# Changes to a minibinder against an RNA polymerase sigma-70 factor

The target is an RNA polymerase sigma-70 factor from Odoribacteraceae.

Target sequence: MTDTGNHNIWVKQLIEGDEAAYKIFFKEYYQIFAHFAFKYVKDIDVAEDIVHDVILDLYSNKRDFTSLNKLKSFLYLSIKNRCFNYIEHENAKQNYLQASTLQQDEDYFLDAIIEEEVYFLMHKAINELPDQIQTIYELSLKGKSNEEIARVLNLSLDSVKSYKKRGKQILKEKLKGLICFLSVTL

Starting binder: SPWLDLLDETYRRAMRRAKPEDRPLIRQVYELAAKFIRKQARLDTPESRRRARRMYDVAATLMLMLAM

In silico complex, binder last:
């Protein structure tokens, strides 16, 4: 069980089906799920309808999840299944193009989940850094030295180093969830 | 796989710069990413190559940030 500060209360409420917790979770995840569905159905309106149907189904059919990762896996699987039902309905004319993909569906499905979650969790961790720390990290990743960063941002060299140290501590804490996810799924 | 070679290069760079206390986490990121990228290289489809690239992008970014 990963613990990241105040997350334990929200995770428990979420896996127990609390409506307020679902609302907060889907505020973060709605676009991720829509993007995932869009990869399959190639139509944003259909993708959003599928995500809405999965959300409604979750509310209507209470489930006990043992972890956030189990809930996420259930939601991704539900979305995938609805995407495939849509594709099959369309596939009276298209199914011969993807026959080999269907045979490897379980491997491609898991790998697609890993791709989306890893990208989402990395971006979430970076976006949750304080703004000044984000800017310093962006410049450093572009190859700027601490001295160049200090000059560009009108900061002392010691301030840049201090911001980097604080950012690393925050990043380590937030990456616990990503590492846990990868360890379980790989 | 070019993404595995790039990951290895980035890992060596990050480990040289990292403080000793950060190295175990950097290694863990590297090992998990490498495992995924090797799986994608075996599949060798346009989709698996994209997944390898994106995993490399994520893992390289994280290793370099942890090495700061």
């Amino acid at each position: 069980m990963t613990d990241t500060g105040n997350h334990n209360i929200w995770v428990k409420q979420l896996i127990e089906g609390d409506e307020a917790a679902y609302k907060i979770f889907f505020k973060e995840y709605y676009q991720i799920f829509a993007h995932f569905a869009f990869k399959y159905v190639k139509d944003i309106d259909v993708a959003e309808d599928i995500v809405h149907d999965v959300i409604l189904d979750l509310y209507s059919n209470k489930r006990d999840f043992t972890s956030l990762n189990k809930l996420k896996s259930f939601l991704y699987l539900s979305i995938k299944n609805r995407c495939f039902n849509y594709i099959e309905h369309e596939n009276a004319k298209q199914n011969y193009l993807q026959a080999s993909t269907l045979q490897q569906d379980e491997d491609y499905f898991l790998d697609a989940i890993i791709e989306e979650e890893v990208y989402f969790l990395m971006h979430k961790a970076i976006n949750e850094l304080p703004d000044q720390i984000q800017t310093i990290y962006e410049l450093s990743l572009k190859g700027k030295s601490n001295e160049e960063i200090a000059r560009v941002l009108n900061l002392s060299l010691d301030s840049v180093k201090s911001y980097k140290k604080r950012g690393k501590q925050i990043l380590k804490e937030k990456l616990k969830g990503l590492i846990c996810f990868l360890s379980v799924t790989l | 796989s070019p993404w595995l070679d790039l990951l290895d290069e980035t890992y060596r760079r990050a480990m040289r710069r990292a403080k000793p206390e950060d190295r175990p986490l950097i290694r863990q990121v590297y090992e998990l990413a490498a495992k995924f990228i090797r799986k994608q290289a075996r599949l060798d489809t346009p989709e698996s190559r994209r997944r390898a690239r994106r995993m490399y992008d994520v893992a390289a970014t994280l290793m370099l940030m942890l090495a700061m």

Nothing here comes from binding experiments; every structure and effect is a prediction.

## Variant 1: L32M/R50H/L64Y

In the starting binder, L32 lies against target I179, L182 and L186, R50 forms a salt bridge with E115, and L64 touches L141. With L32M/R50H/L64Y, predicted affinity decreases, so the starting design remains the current lead. Y64 adds a hydrogen bond to target S140, but M32 loses I179, H50 has no stable contact, and binder K35 and F36 release L186. These losses probably outweigh the new bond.

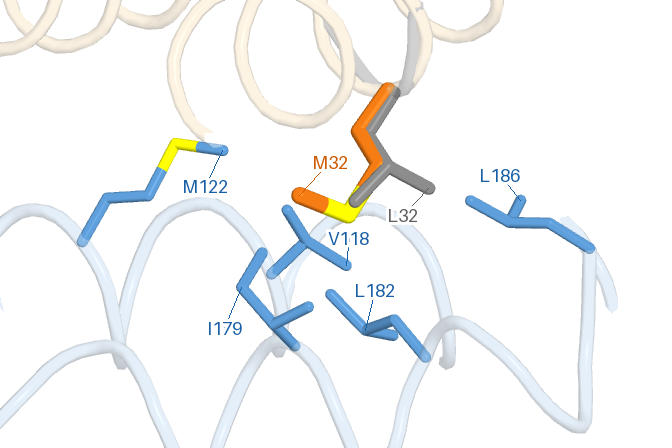
L32M near target I179, L182 and L186, with the old binder overlaid on the new pose, the old side chain gray, the new one orange and target residues blue. Here and below, any dashes link polar atoms that lie close in one sampled model; the text goes by what most predictions agree on, which may be fewer bonds.

## Variant 2: V29F/L62A

Binder V29 only grazes target I179, while L62 rests on M122 and L175. V29F/L62A is predicted to bind better and becomes the current lead. F29 spans target L175, L178 and I179, and A62 keeps M122, which binder T61 now also reaches. The ring likely fills a hydrophobic patch that valine leaves open, perhaps with alanine making room.

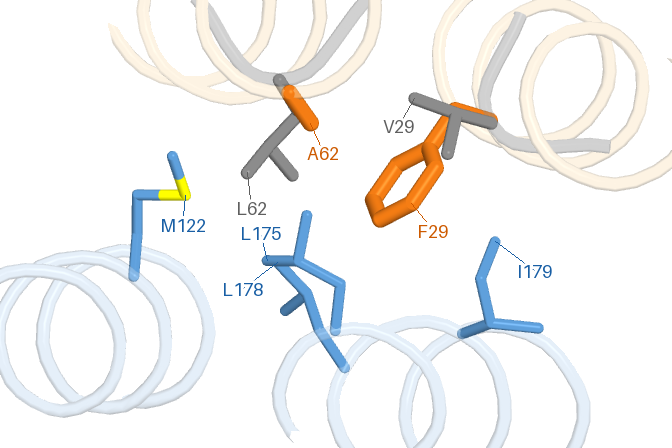
V29F and L62A with target M122, L175, L178 and I179.

## Variant 3: F29V/R51K/T61V

Binder F29 covers target L175, L178 and I179, R51 lies along D111 and E115, and T61 meets M122. Changing all three brings a large predicted loss. The binder shifts: V29 meets target M122, V61 meets I126, and K51 has no lasting partner. Binder F36 also loses its contacts. Removing the ring while position 62 stays small may leave the interface underfilled.

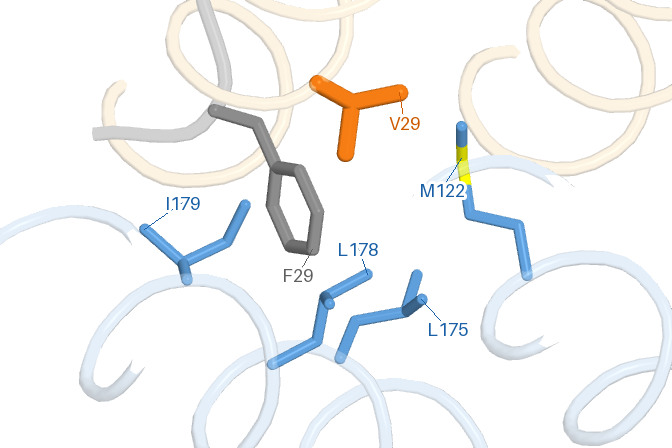
F29V with target M122, L175, L178 and I179.

## Variant 4: K35F/A62S

In the current lead, K35 touches target L186 and A62 touches M122. The predicted effect of K35F/A62S is negative. F35 keeps the same partner, while S62 moves to target L175. A hydroxyl may be poorly suited to these nonpolar surroundings, although either change could be responsible.

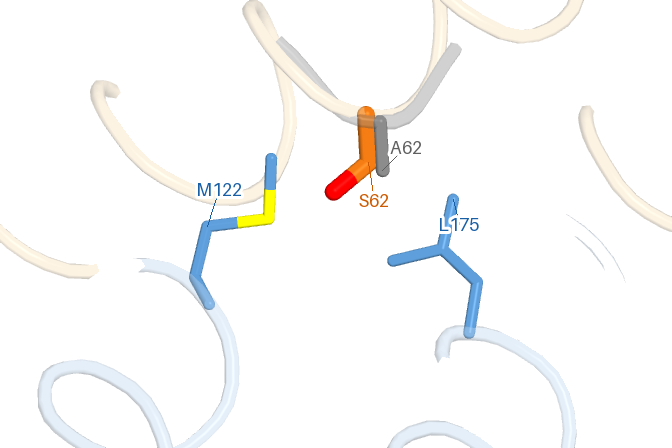
A62S with target M122 and L175.

## Variant 5: F29Y/L66K

Binder F29 and L66 both contact target L175, and F29 also reaches L178 and I179. F29Y/L66K is predicted to be highly damaging. Y29 hydrogen-bonds to the target's L175 backbone, K66 scarcely reaches K168, and binder D22 loses its salt bridge to K172. Both changes bring polar groups to a hydrophobic patch, where shedding water is probably costly.

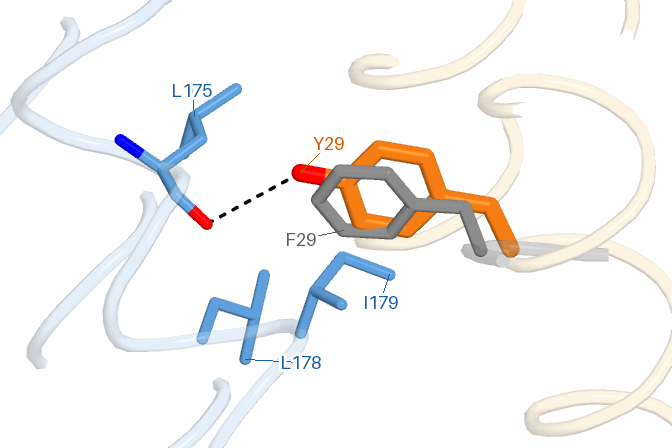
F29Y with target L175, L178 and I179.

## Variant 6: F36D/T61Y

Binder F36 sits against target D111, I114 and L186, and T61 against M122. Predicted affinity decreases sharply with F36D/T61Y. Y61 reaches target I126 and L141, but D36 keeps only L186, which binder L32 and K35 both lose. Aspartate removes a broad packing surface and may also be repelled by target D111.

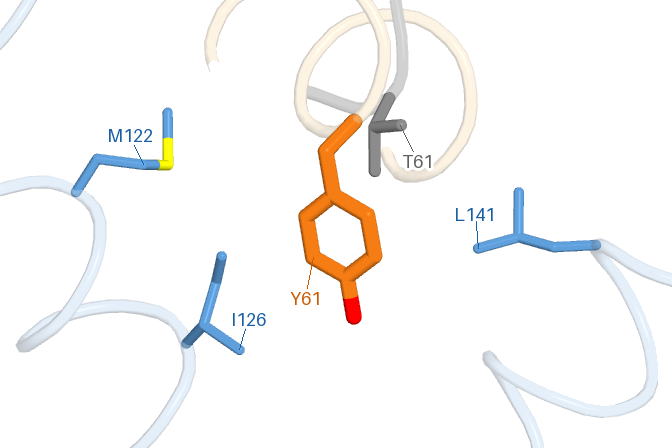
T61Y with target M122, I126 and L141.

## Variant 7: L32F/Q40R

Binder L32 contacts target L182 and L186, and Q40 hydrogen-bonds to D111. L32F/Q40R is predicted to bind much worse. F32 adds target I114 and R40 forms a salt bridge with D111, yet binder K35 and F36 lose L186, and R50 loses its bridge to E115. The larger side chains may gain contacts by displacing their neighbours.

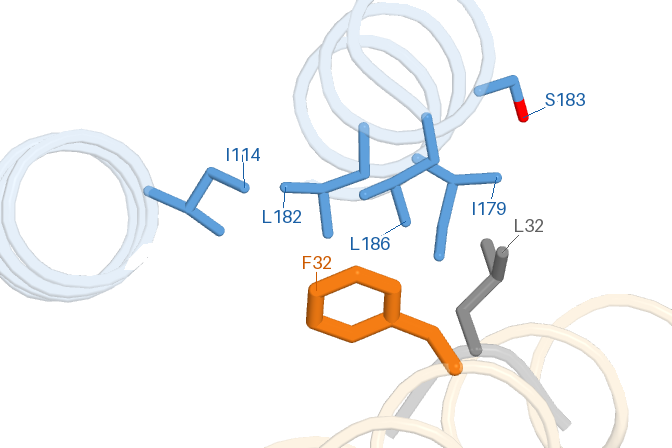
L32F with target I114, L182 and L186.

## Variant 8: F29Y/K39H/R54Y

Binder F29 occupies the target's L175 patch, while K39 and R54 form salt bridges with D111 and E115, respectively. The predicted effect of F29Y/K39H/R54Y is strongly negative. Y29 again bonds to the L175 backbone, H39 hydrogen-bonds to D111, and Y54 lies against E115 and Y119. Giving up both salt bridges on this acidic target helix plausibly adds to the cost of the hydroxyl at 29.

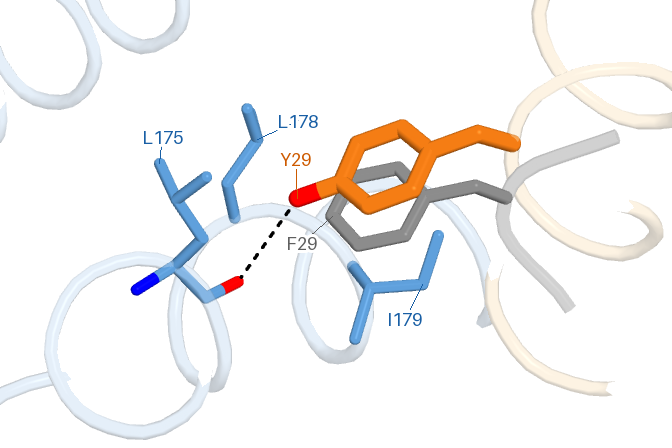
F29Y beside target L175, L178 and I179.

## Variant 9: L25A/L66P

Binder L25 rests on target I179, and L66 on L175. A large predicted loss follows from L25A/L66P. A25 only brushes I179, P66 hardly reaches target K168, and binder M65 loses L141. Hydrophobic contact shrinks at both positions, and proline, lacking a backbone NH, may distort the end of the binder's third helix.

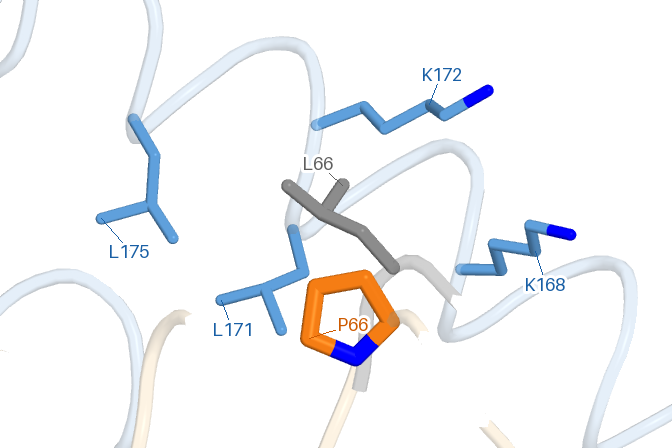
L66P with target K168, L171, K172 and L175.

## Variant 10: Q40A/V58I/M65Q

Binder Q40 bonds to target D111; V58 contacts V118, Y119 and M122; and M65 nestles among I126, Y137, L141 and L171. Q40A/V58I/M65Q is predicted to be severely damaging. The binder cannot be placed reliably, so there are no new contacts to interpret. A polar amide in the hydrophobic site of M65 is one possible cause.

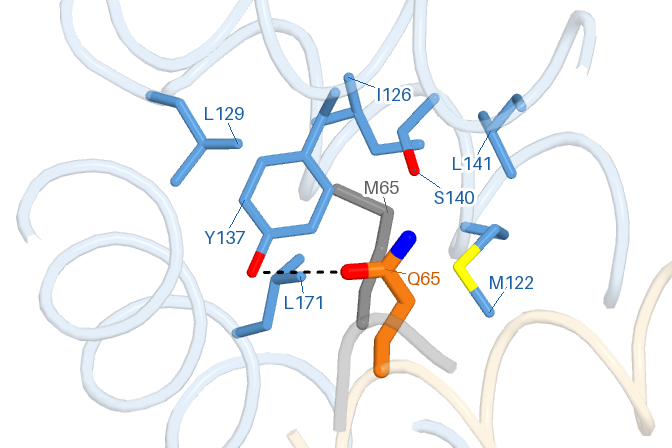
M65Q with target I126, Y137, L141 and L171.

## Variant 11: Q40Y/R54Y

Binder Q40 hydrogen-bonds to target D111, while R54 pairs with E115 and touches Y119. With tyrosine at both positions, predicted affinity decreases greatly. Y40 retains a bond to D111, and Y54 bonds to the target backbone at E115 and Y119. Binder V58 loses Y119 and L64 loses L141. The charge at 54 may be hard to replace, even though binder R51 now pairs with E115.

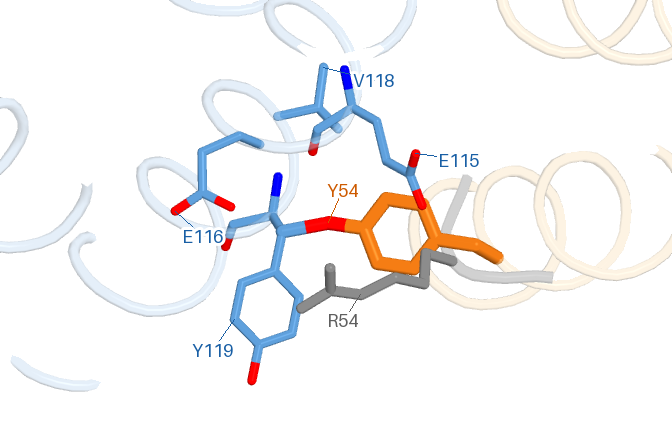
R54Y with target E115, E116, V118 and Y119.

## Variant 12: L25I/K35L/M68D

Binder L25 touches target I179, K35 touches L186, and the terminal M68 lies on Y137, S140 and L141. L25I/K35L/M68D is predicted to be tolerated, with about the same affinity, and is not carried forward. I25 and L35 keep their partners. D68 loses target L141 but gains a hydrogen bond to S140 and a salt bridge with K164, possibly an even trade.

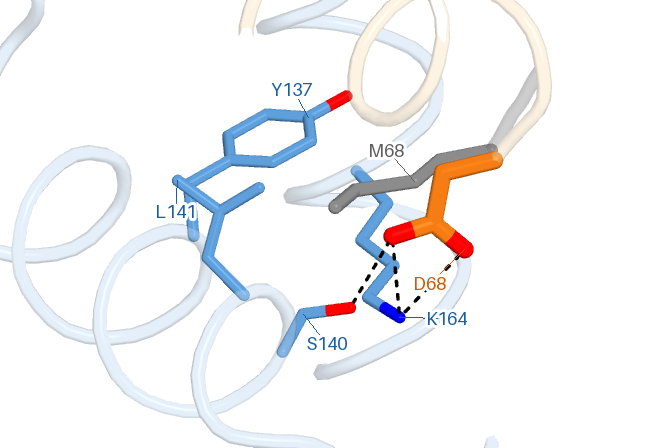
M68D with target Y137, S140, L141 and K164.

## Variant 13: L25M/K39R/M65I

Binder L25 contacts target I179, K39 pairs with D111, and M65 meets I126, Y137, L141 and L171. Predicted affinity increases with L25M/K39R/M65I, and these changes join V29F/L62A in the current lead. M25 stretches across target K172, L175, K176 and I179, R39 preserves the salt bridge, and I65 keeps Y137 and L171. The backbone of binder L66 also gains a hydrogen bond to K168. Methionine's reach may contribute, but no change is tested alone.

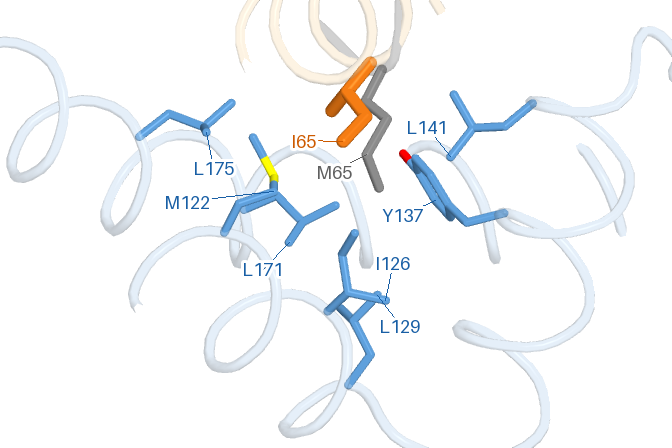
M65I with target I126, Y137, L141 and L171.

## Variant 14: D22Q/T45W

Binder D22 forms salt bridges with target K168 and K172, whereas T45, in a loop, has no regular partner. D22Q/T45W is predicted to bind worse. W45 finds target D107 and Y108, but Q22 only skims K168, and the backbone bond from binder L66 disappears. The new loop contact apparently cannot make up for the lost charge pairing.

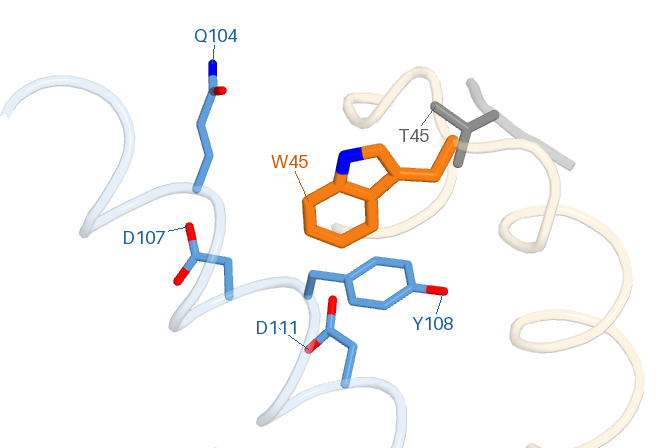
T45W with target Q104, D107, Y108 and D111.

## Variant 15: A14N/F36Y

A14, in the binder's first helix, makes no consistent target contact, while F36 lies against target D111, I114 and L186. A14N/F36Y is predicted to be advantageous and becomes the current lead. Y36 keeps the ring's contacts and adds a hydrogen bond to the D111 backbone. That bond is the likelier explanation, since N14 also has no stable partner, though an indirect effect remains possible.

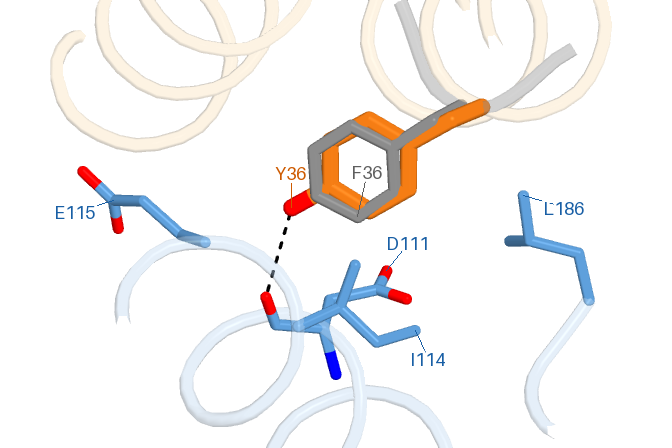
F36Y with target D111, I114, E115 and L186.

## Variant 16: F29L/K35A/I65V

Binder F29 spans target L175, L178 and I179, K35 touches L186 and bonds to its backbone, and I65 meets Y137 and L171. Shrinking all three gives a predicted loss. V65 keeps its partners, but L29 reaches only I179 and A35 lets go of the target. Reduced coverage at 29 and 35 is the probable cause.

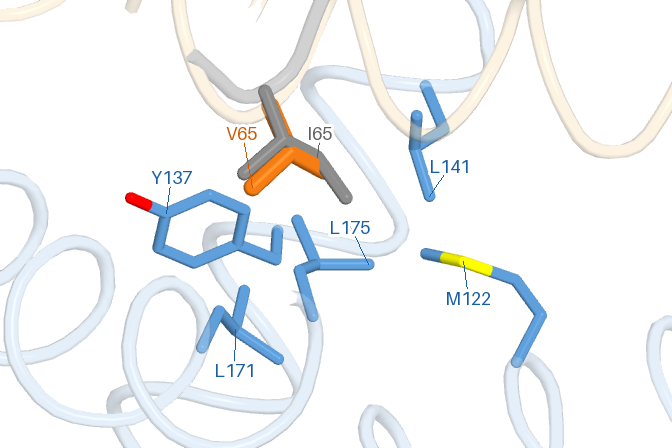
I65V with target Y137, L141 and L171.

## Variant 17: L32K/M68L

Binder L32 rests on target I179, L182 and L186, and M68 on Y137, S140 and L141. For L32K/M68L, the predicted effect is negative. K32 exchanges target I179 for S183, while L68 loses S140 and L141 but bonds through its backbone to K168. Binder M25 also loses L175 and I179. Thinner hydrophobic packing and a charge beside target leucines may both contribute.

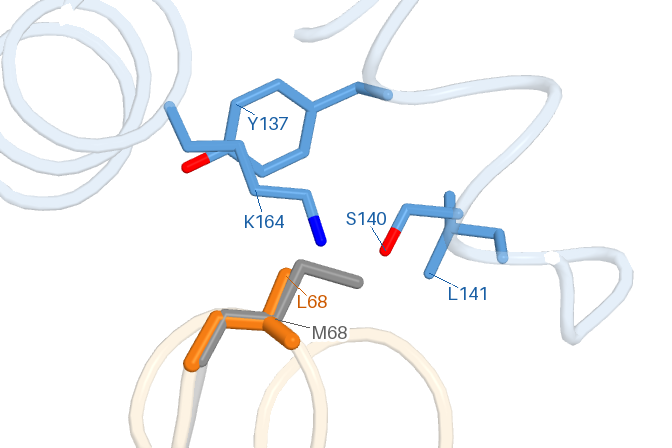
M68L with target Y137, S140, L141 and K164.

## Variant 18: F29V/V58P/L64R

Binder F29 fills the target's L175 patch, V58 meets V118, Y119 and M122, and L64 touches L141. F29V/V58P/L64R is predicted to bind far worse. R64 keeps L141, but V29 hardly reaches I179, P58 loses Y119, and binder T61 leaves M122. The patch is probably underfilled again, and proline may bend the third helix.

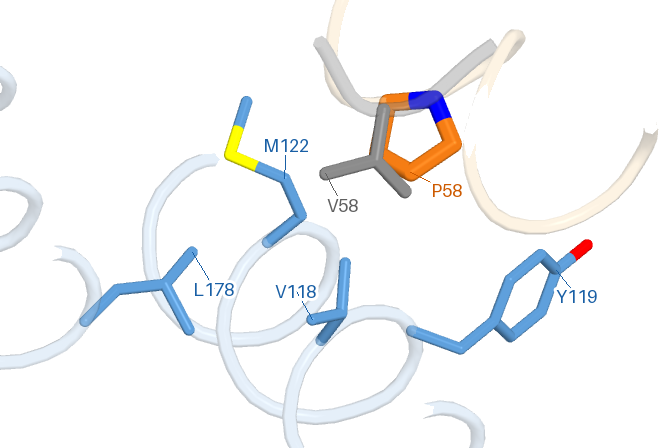
V58P with target V118, Y119, M122 and L178.

## The design with A14N/L25M/V29F/F36Y/K39R/L62A/M65I

Variant 15 is the best design overall and includes the changes from variants 2 and 13. It is predicted to bind far better than the starting binder, and its interface is modelled with confidence.

Final binder: SPWLDLLDETYRRNMRRAKPEDRPMIRQFYELAAKYIRRQARLDTPESRRRARRMYDVAATAMLILAM

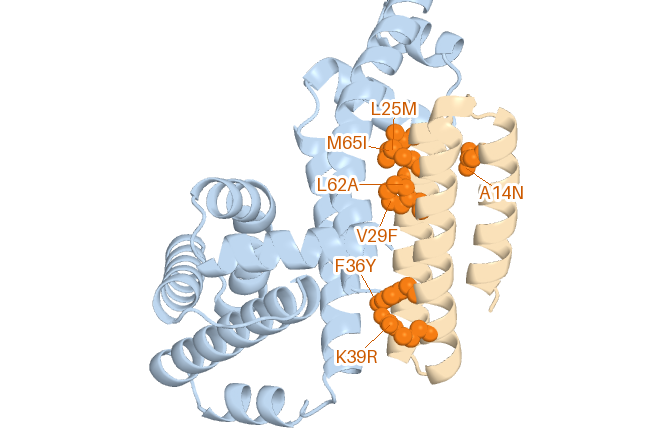
The final complex, with the target pale blue, the binder pale orange and side chains that differ from the start as orange spheres.

## What the predictions favor

The binder's second and third helices carry the interface. Because every variant combines changes, the preferences of single positions are inferred.

At the centre, the predictions favor nonpolar side chains: binder F29 and M25 over the target's L175 and I179, with a small A62 and with L66 alongside. Binder L32 covers target L182 and L186, V58 meets V118 and M122, and I65 meets Y137 and L171. Binder position 36 suits an aromatic ring, with tyrosine able to bond to the target's D111 backbone.

Around this centre, they favor complementary charges: acidic binder D22 facing target K168 and K172, and basic R39, R50 and R54 facing target D111 and E115. Binder Q40 adds a hydrogen bond to D111, while the terminal position 68 appears to accept either methionine or aspartate.

The predictions argue against smaller residues or tyrosine at binder position 29, polar side chains at 32, 62, 65 or 66, aspartate at 36, and proline in the third helix. They also disfavor bulky replacements that win new contacts at the expense of existing salt bridges or hydrophobic packing.